Nanobody mutations at the surface of MutT

The target is the DNA mismatch repair protein MutT from Actinomycetota, or possibly one domain of it: MSPSLNLRTAGLKLYSRLPSVVTQRAVRIAMPSFTLGVMPVISRPDGRVLLVRHSYMAGWGFPGGLVNRRERPEVAVARETREEVGLRIELIGEPAVTVDPFKQVIRVIYPAVPASGVDPMAARPASEEIIEVKWFDPKQLPSLAPEAREALATLERARGGYR

The starting binder is a nanobody, numbered sequentially along its chain: QVKLQESGGGLVQPGESLTLSCAVSVRLYVGSVLGWYRQAPGKQREMVASINYSGITKYLDSVKGRFTVSRDNTKNTVKLQMNSLKPEDTAIYYCNANILGKHGSVNYWGQGTQVTVSS

In silico complex, binder last:
């Protein structure tokens, strides 16, 4: 066995004896990472969808945000909706997923409805970055931010559209 | 407010090199893309190079092999090493940061730095 092969074998044996915390950190450094975002597409019984305007973006978008460390995405989407527009929601059906590999961003798009007993008209700006909150007829949507437009298209393809 | 501060432009002769640098005033995370664009007189602004958080790059075809983009995620800087400069590289070079927010990405631009390659 060549000397270089013996050194590689010794290195593999040493690596395998490390605690799992150390080896998991080495994998995290070596492998690409993604930021995970969530967006609810919240519909009223009449089919209208909830959109917001953000102070720092052109066009209308959905509520939502990033998933925190140690947070499940379905928890994150409920939390962000409550924080931004003061609305409790119930998730329905299956989510859709978008991936931007170059930006390293994944978004989970959750179809949702206002939770039982919640007045949908109580939704309002509830954080500093939200300037406006409105319900729109999905057949007469305003100008959408690019990420919101992508989310709707992806959800429509995955589910055959929504009404 | 996000600010981009460029440096390193100037006047050089053909075949010489320049390094452009840009500092971003906020901490950058995964989901950010940094890059360089340029605009020559009478032409559209064009992407020269971009680099994602993991160091994966894209280049304009005419600069491949001559220009190298790099980023330092601890200093929140992006650099453009420009080698073998040609008169056609003469332009204002703009730093760009595409920064991921909670609800989408926002583009931020520097003021530009002039690069002139004498003919």

All structures here are computed, and each effect is a prediction made from the modelled interface rather than a measurement.

1. What does S54Y/G101R/H103V do to the starting nanobody? It is expected to enhance affinity. In CDR2, Y54 gives up serine's hydrogen bonds to target Q104, but packs against target P32 and Q104 and hydrogen-bonds to S33. In CDR3, R101 reaches target Y56. V103 trades histidine's polar network with target H54, Y56, G64 and E84 for packing on H54, Y56 and G64, plus a backbone hydrogen bond to Y56. No single mutation can take the credit, and all three carry forward in the best design so far.

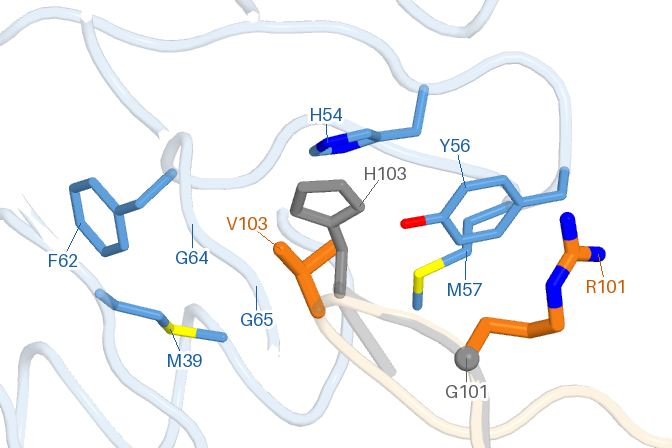
H103V and G101R near target H54, Y56 and G64, with old side chains gray, new ones orange and target residues blue. Only one of the repeated predictions is pictured each time, with dashes for its possible hydrogen bonds; the text goes by what most predictions agree on, which may be fewer bonds.

2. How does Y54W/L100M/R101H compare with that design? The predicted effect is negative. W54 still rests on target Q104 but loses P32 and the hydrogen bonds to S33. In CDR3, M100 keeps target T35 and V105 but lets go of L66, while H101 packs on target Y56 as arginine did. The losses at binder positions 54 and 100 are both plausible causes.

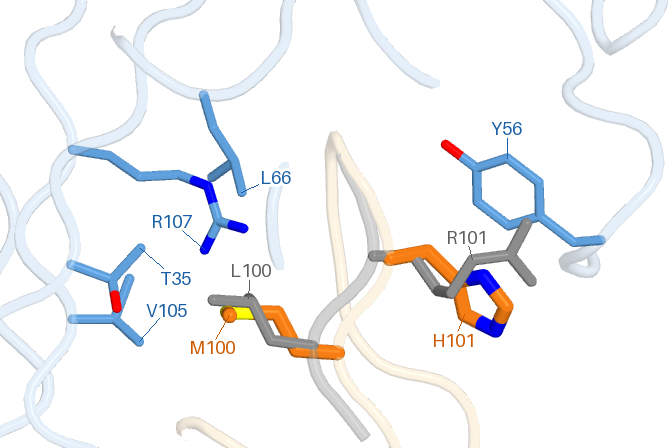
L100M and R101H with target T35, Y56, L66 and V105.

3. What happens with V30Y/I56Y? Predicted affinity is about the same, and the mutant is not kept. In CDR1, position 30 only grazes the target as either valine or tyrosine. In CDR2, the new tyrosine skims target F102, where isoleucine packed against it. The binder's G31 also loses its backbone hydrogen bond to target K103. The larger rings seem to find nothing extra to hold.

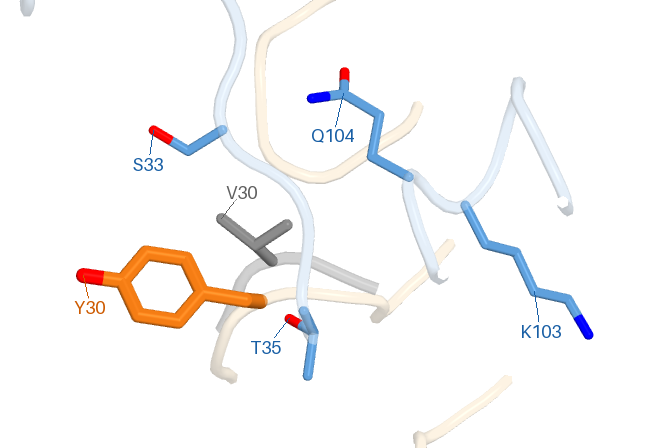
V30Y beside target S33, T35, K103 and Q104.

4. What is the effect of V33I/V103H? This pair is expected to reduce affinity. I33 in CDR1 packs on target F102 and K103 just as valine did. The restored histidine hydrogen-bonds to target H54, G64 and E84 but loses valine's contacts with target Y56. That makes binder position 103 the likelier cause, though the mutations are not separated. Added hydrogen bonds need not help, since polar groups must shed water to form them.

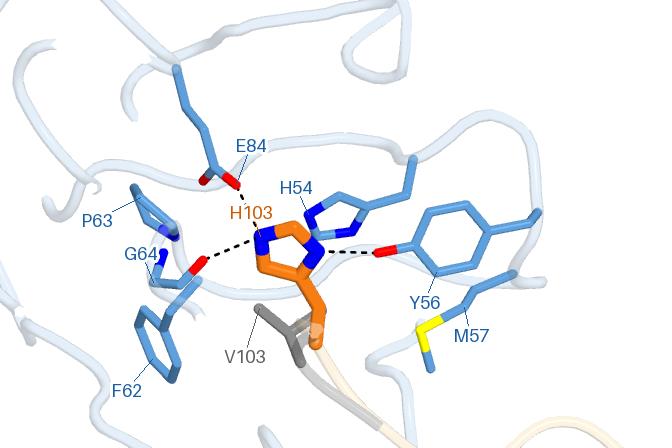
V103H among target H54, Y56, P63, G64 and E84.

5. And V103Q on its own? The predicted effect is strongly negative. Glutamine hydrogen-bonds to target H54 and packs on H54 and M57, but gives up valine's contacts with target Y56 and G64. The binder's K102 picks up a backbone hydrogen bond to that tyrosine, evidently without compensating. Together with the histidine result, this suggests that the site suits a compact nonpolar side chain better than a longer polar one.

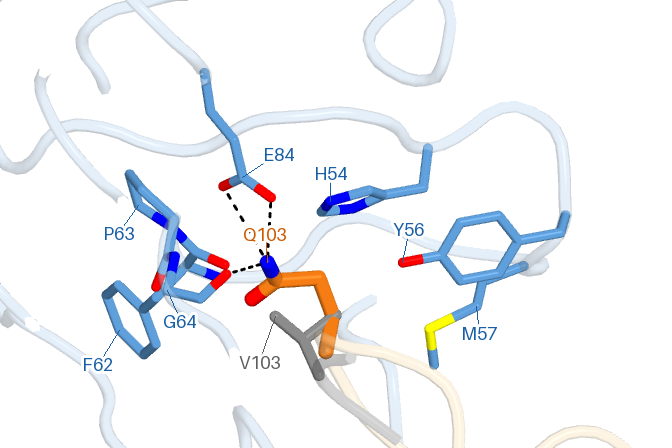
V103Q with target H54, Y56, M57 and G64.

6. What comes of Y54F? A large drop in affinity is expected, and the mutant has no reliable modelled pose. Phenylalanine keeps the ring that lay against target P32 and Q104 but lacks the hydroxyl. Since tyrosine hydrogen-bonded to target S33, that polar link probably helps anchor CDR2, although there are no new contacts to confirm it.

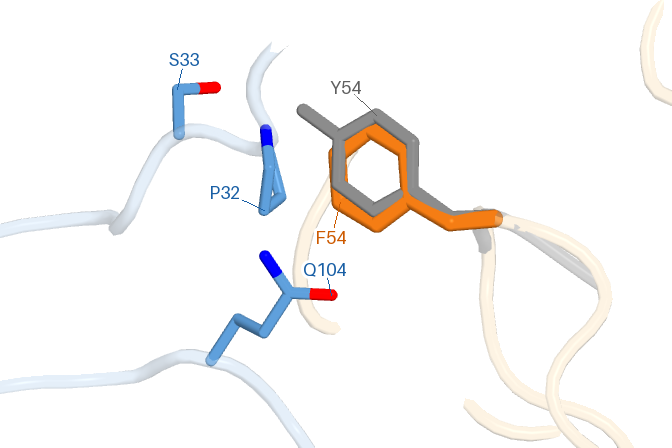
Y54F laid onto the earlier design's pose, beside target P32, S33 and Q104.

7. How does S50N/Y54L/K102P fare? It is expected to reduce affinity sharply, and its placement on the target is uncertain. In the best design so far, S50 packs on target F102, Y54 hydrogen-bonds to target S33, and K102 in CDR3 forms salt bridges with target E80 and E129. Leucine cannot make those hydrogen bonds, and proline removes the charge while constraining the loop. Any of the three mutations could be responsible.

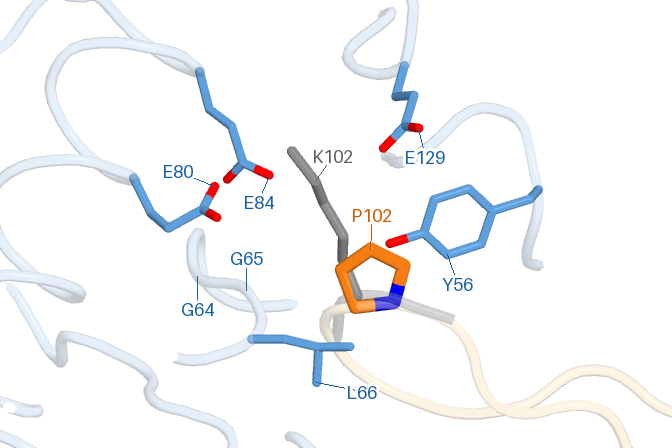
K102P near target G65, E80 and E129.

8. What about G31D/G104P? The predicted effect is strongly negative, with no dependable pose to inspect. G31 in CDR1 made a backbone hydrogen bond with target K103, and G104 in CDR3 lay lightly against target M57, R107 and E147. Glycine permits backbone shapes that other residues, especially proline, resist, so one or both loops may be distorted.

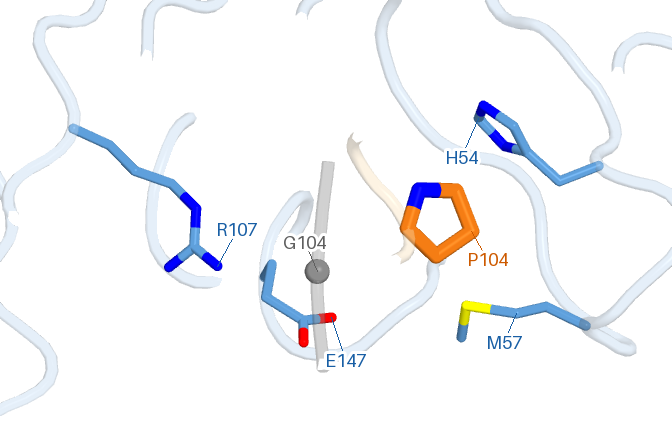
G104P with target M57, R107 and E147.

9. What does S32D change? It is expected to enhance affinity, and it joins the best design so far. Neither serine nor aspartate at this CDR1 position holds a steady contact with the target. Elsewhere, binder K102 packs on target E80 and binder S105 hydrogen-bonds to target K103, but both contacts also appeared with the unfavorable V103Q. The contacts therefore do not explain the gain.

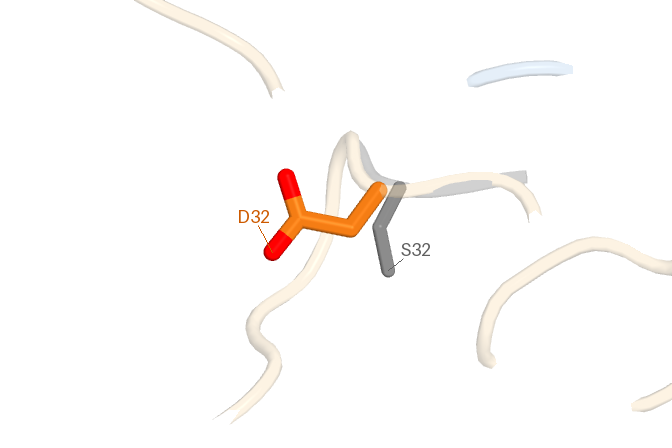
S32D, with no target residue close enough to be drawn.

10. Where does Y54F/K58T/G104K lead? Affinity is predicted to fall steeply. F54 packs on target S33 and Q104 without tyrosine's hydrogen bonds, and the shorter T58 in CDR2 hardly reaches target F102, on which lysine packed. K104 gains packing on target H54 and M57 and a hydrogen bond to the F62 backbone. Meanwhile binder V103 shifts toward target G37, M39 and G65, losing H54 and its hydrogen bond to Y56. Y54F was already very unfavorable alone, so the share of the other mutations is unclear.

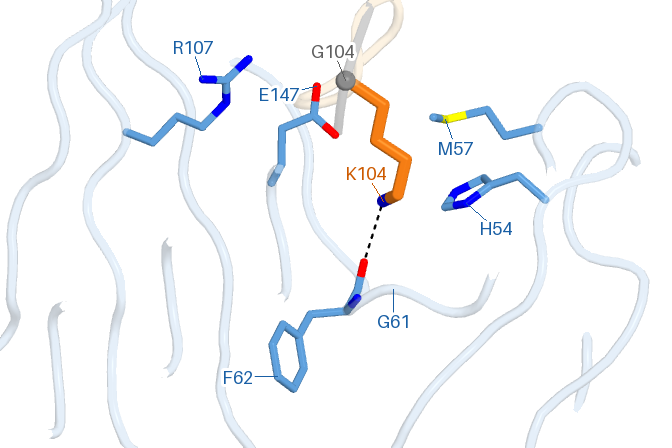
G104K among target H54, M57 and F62.

11. What follows from Y29T/I56G? The predicted effect is positive, and both mutations carry forward. Position 29 in CDR1 has no lasting target contact before or after. Glycine at 56 only brushes target F102, where isoleucine packed, and binder N52 loses a hydrogen bond to target Q104. These contacts offer no reason for the improvement; smaller residues might let the loops settle more comfortably.

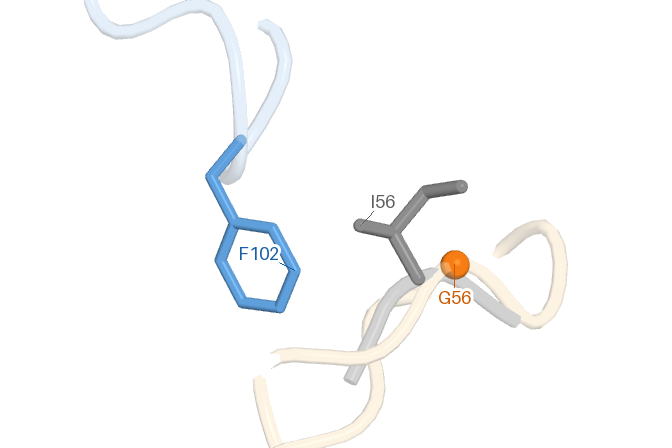
I56G next to target F102.

12. How does the design respond to V106Y? This CDR3 mutation is expected to reduce affinity greatly. Tyrosine packs on target Y56, as valine did. Nearby, binder K102 gains a backbone hydrogen bond to target R107 and binder V103 touches target M57. No lost contact accounts for the drop, but these shifts hint that the bulky ring pushes the loop into a less favorable position.

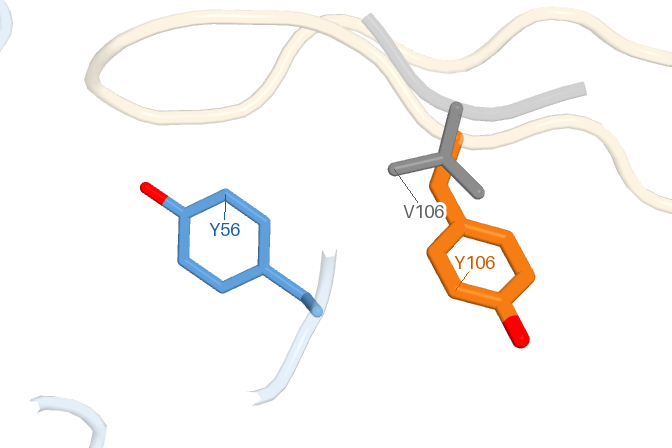
V106Y beside target Y56.

13. Does I51M make a difference? The predicted effect is neutral, so isoleucine stays. Either residue at this CDR2 position makes only glancing contact with target F102, which probably leaves little for a similar hydrophobic side chain to gain or lose.

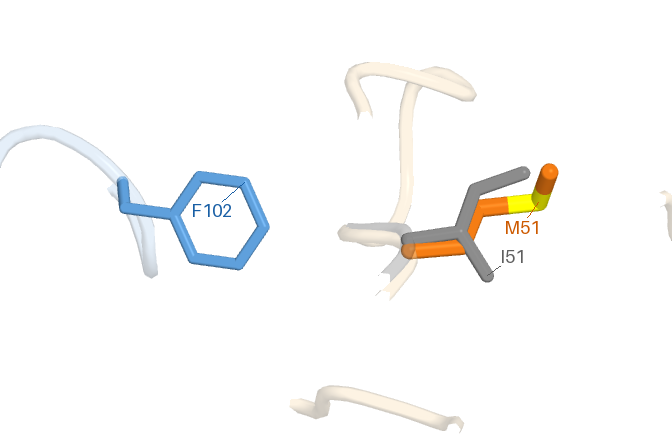
I51M near target F102.

14. What is the result of N52D? Predicted affinity drops sharply, and no pose can be assigned with confidence. N52 in CDR2 packed on target F102 and hydrogen-bonded to its backbone. Aspartate is nearly the same shape, but replaces an amide that can donate hydrogen bonds with a charged group that normally only accepts them. Losing the donor, or burying a charge against the target's ring, could explain the result.

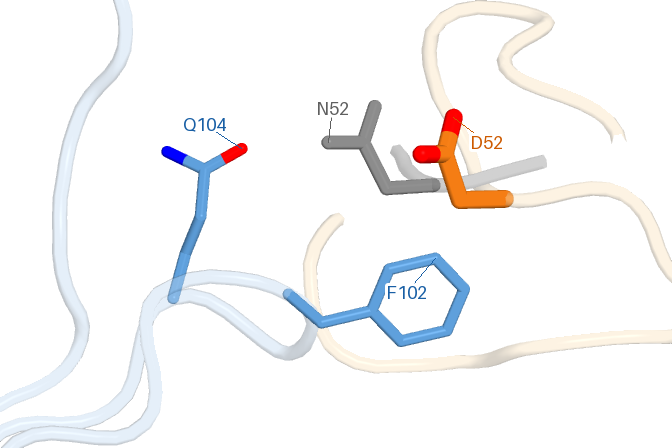
N52D with target F102 and Q104.

15. What does I51Y/T57G/L100P bring? The predicted effect is strongly negative, and the binding pose is unresolved. I51 and T57 in CDR2 were marginal neighbors of target F102, whereas L100 packed on target T35, L66 and V105. Proline could both spoil that packing and bend CDR3, but the other mutations might equally disturb the shape of CDR2.

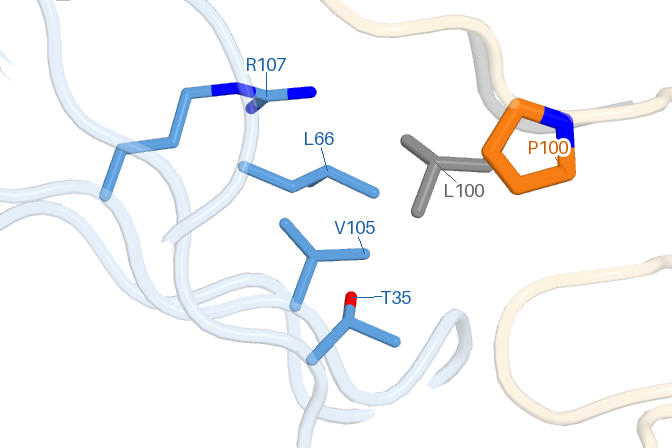
L100P with target T35, L66 and V105.

16. How does Y54D turn out? It is expected to enhance affinity and becomes the best design so far. Aspartate gives up the ring's packing on target P32 and S33, yet keeps a hydrogen bond to the S33 backbone and adds side-chain and backbone hydrogen bonds to target Q104. Binder Y53 also gains a backbone hydrogen bond to Q104, and binder V30 packs on S33. Given the phenylalanine result, polar links to this part of the target appear to matter more than an aromatic ring.

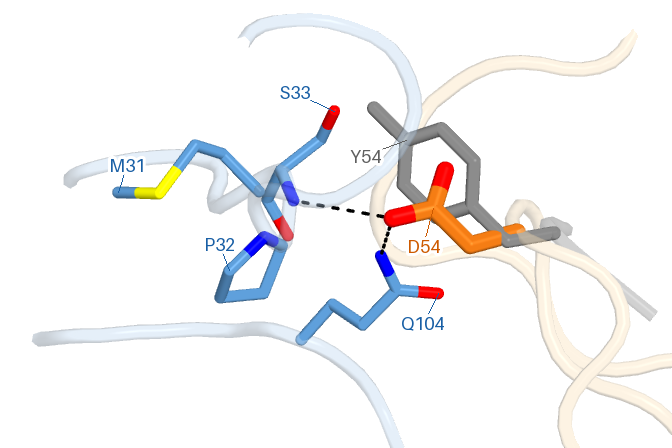
Y54D beside target P32, S33 and Q104.

17. What does G56Y do? Affinity is expected to be essentially unchanged, and glycine is retained. Despite its size, the binder's new tyrosine touches target F102 as faintly as glycine did. As with the earlier tyrosine here, the ring seems to be tolerated without finding a useful partner.

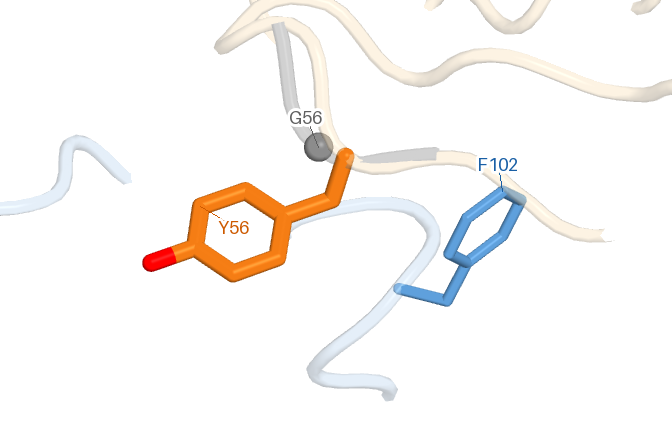
G56Y near target F102.

18. What is the effect of K58R? No real change in affinity is predicted, so lysine remains. Both residues pack on target F102 from CDR2. Each offers a long, positively charged side chain that can lie against an aromatic ring, which probably makes them interchangeable here.

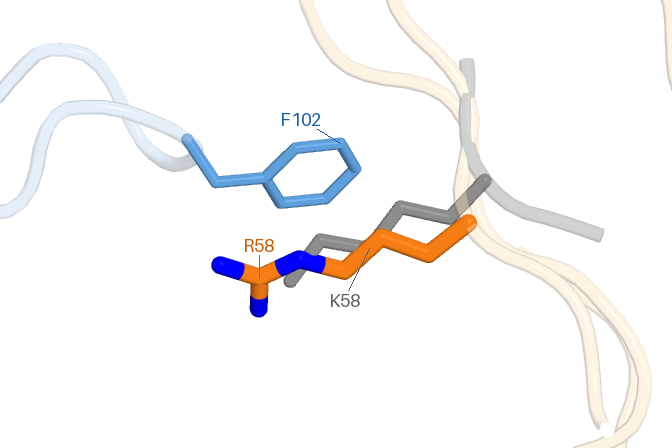
K58R with target F102.

The best design overall is mutant 16, which carries Y29T/S32D/S54D/I56G/G101R/H103V relative to the start. It has a confidently modelled interface and is predicted to bind far more strongly than the starting nanobody.

Its sequence is: QVKLQESGGGLVQPGESLTLSCAVSVRLTVGDVLGWYRQAPGKQREMVASINYDGGTKYLDSVKGRFTVSRDNTKNTVKLQMNSLKPEDTAIYYCNANILRKVGSVNYWGQGTQVTVSS

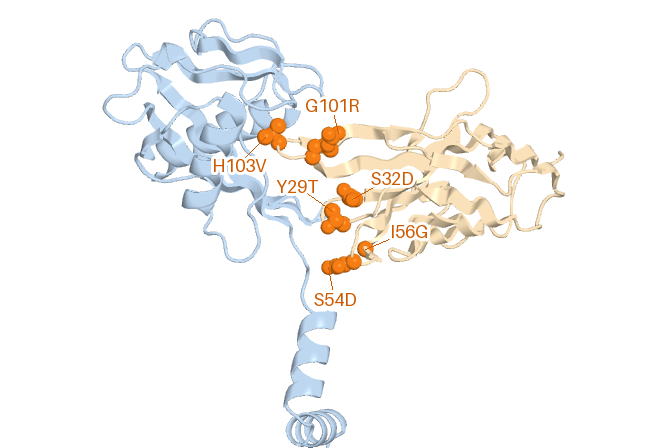
The whole final complex, with the target pale blue, the binder pale orange and side chains that differ from the start as orange spheres.

What does this target want from a binder? Around target F102, where binder V33, S50, N52 and K58 gather, the predictions favor a neutral amide at 52 and accept either lysine or arginine at 58. At binder position 54 they favor a side chain that hydrogen-bonds to target S33, with aspartate, which also bonds to Q104, ahead of tyrosine.

In CDR3, the favored design sets L100 against target T35, L66 and V105, and a positive K102 against target E80, though neither position was varied alone. Compact valines are preferred at 103, against target H54, Y56 and G64, and at 106, where it joins binder R101 on target Y56. Away from the direct contacts, the predictions favor D32 and the T29/G56 pair for reasons that remain unclear.

The predictions argue against phenylalanine at binder position 54, aspartate at 52, glutamine at 103 and tyrosine at 106. With less certainty, because these came in combinations, they also discourage tryptophan or leucine at 54, histidine at 103, prolines in CDR3 and replacing the glycines at 31 and 104.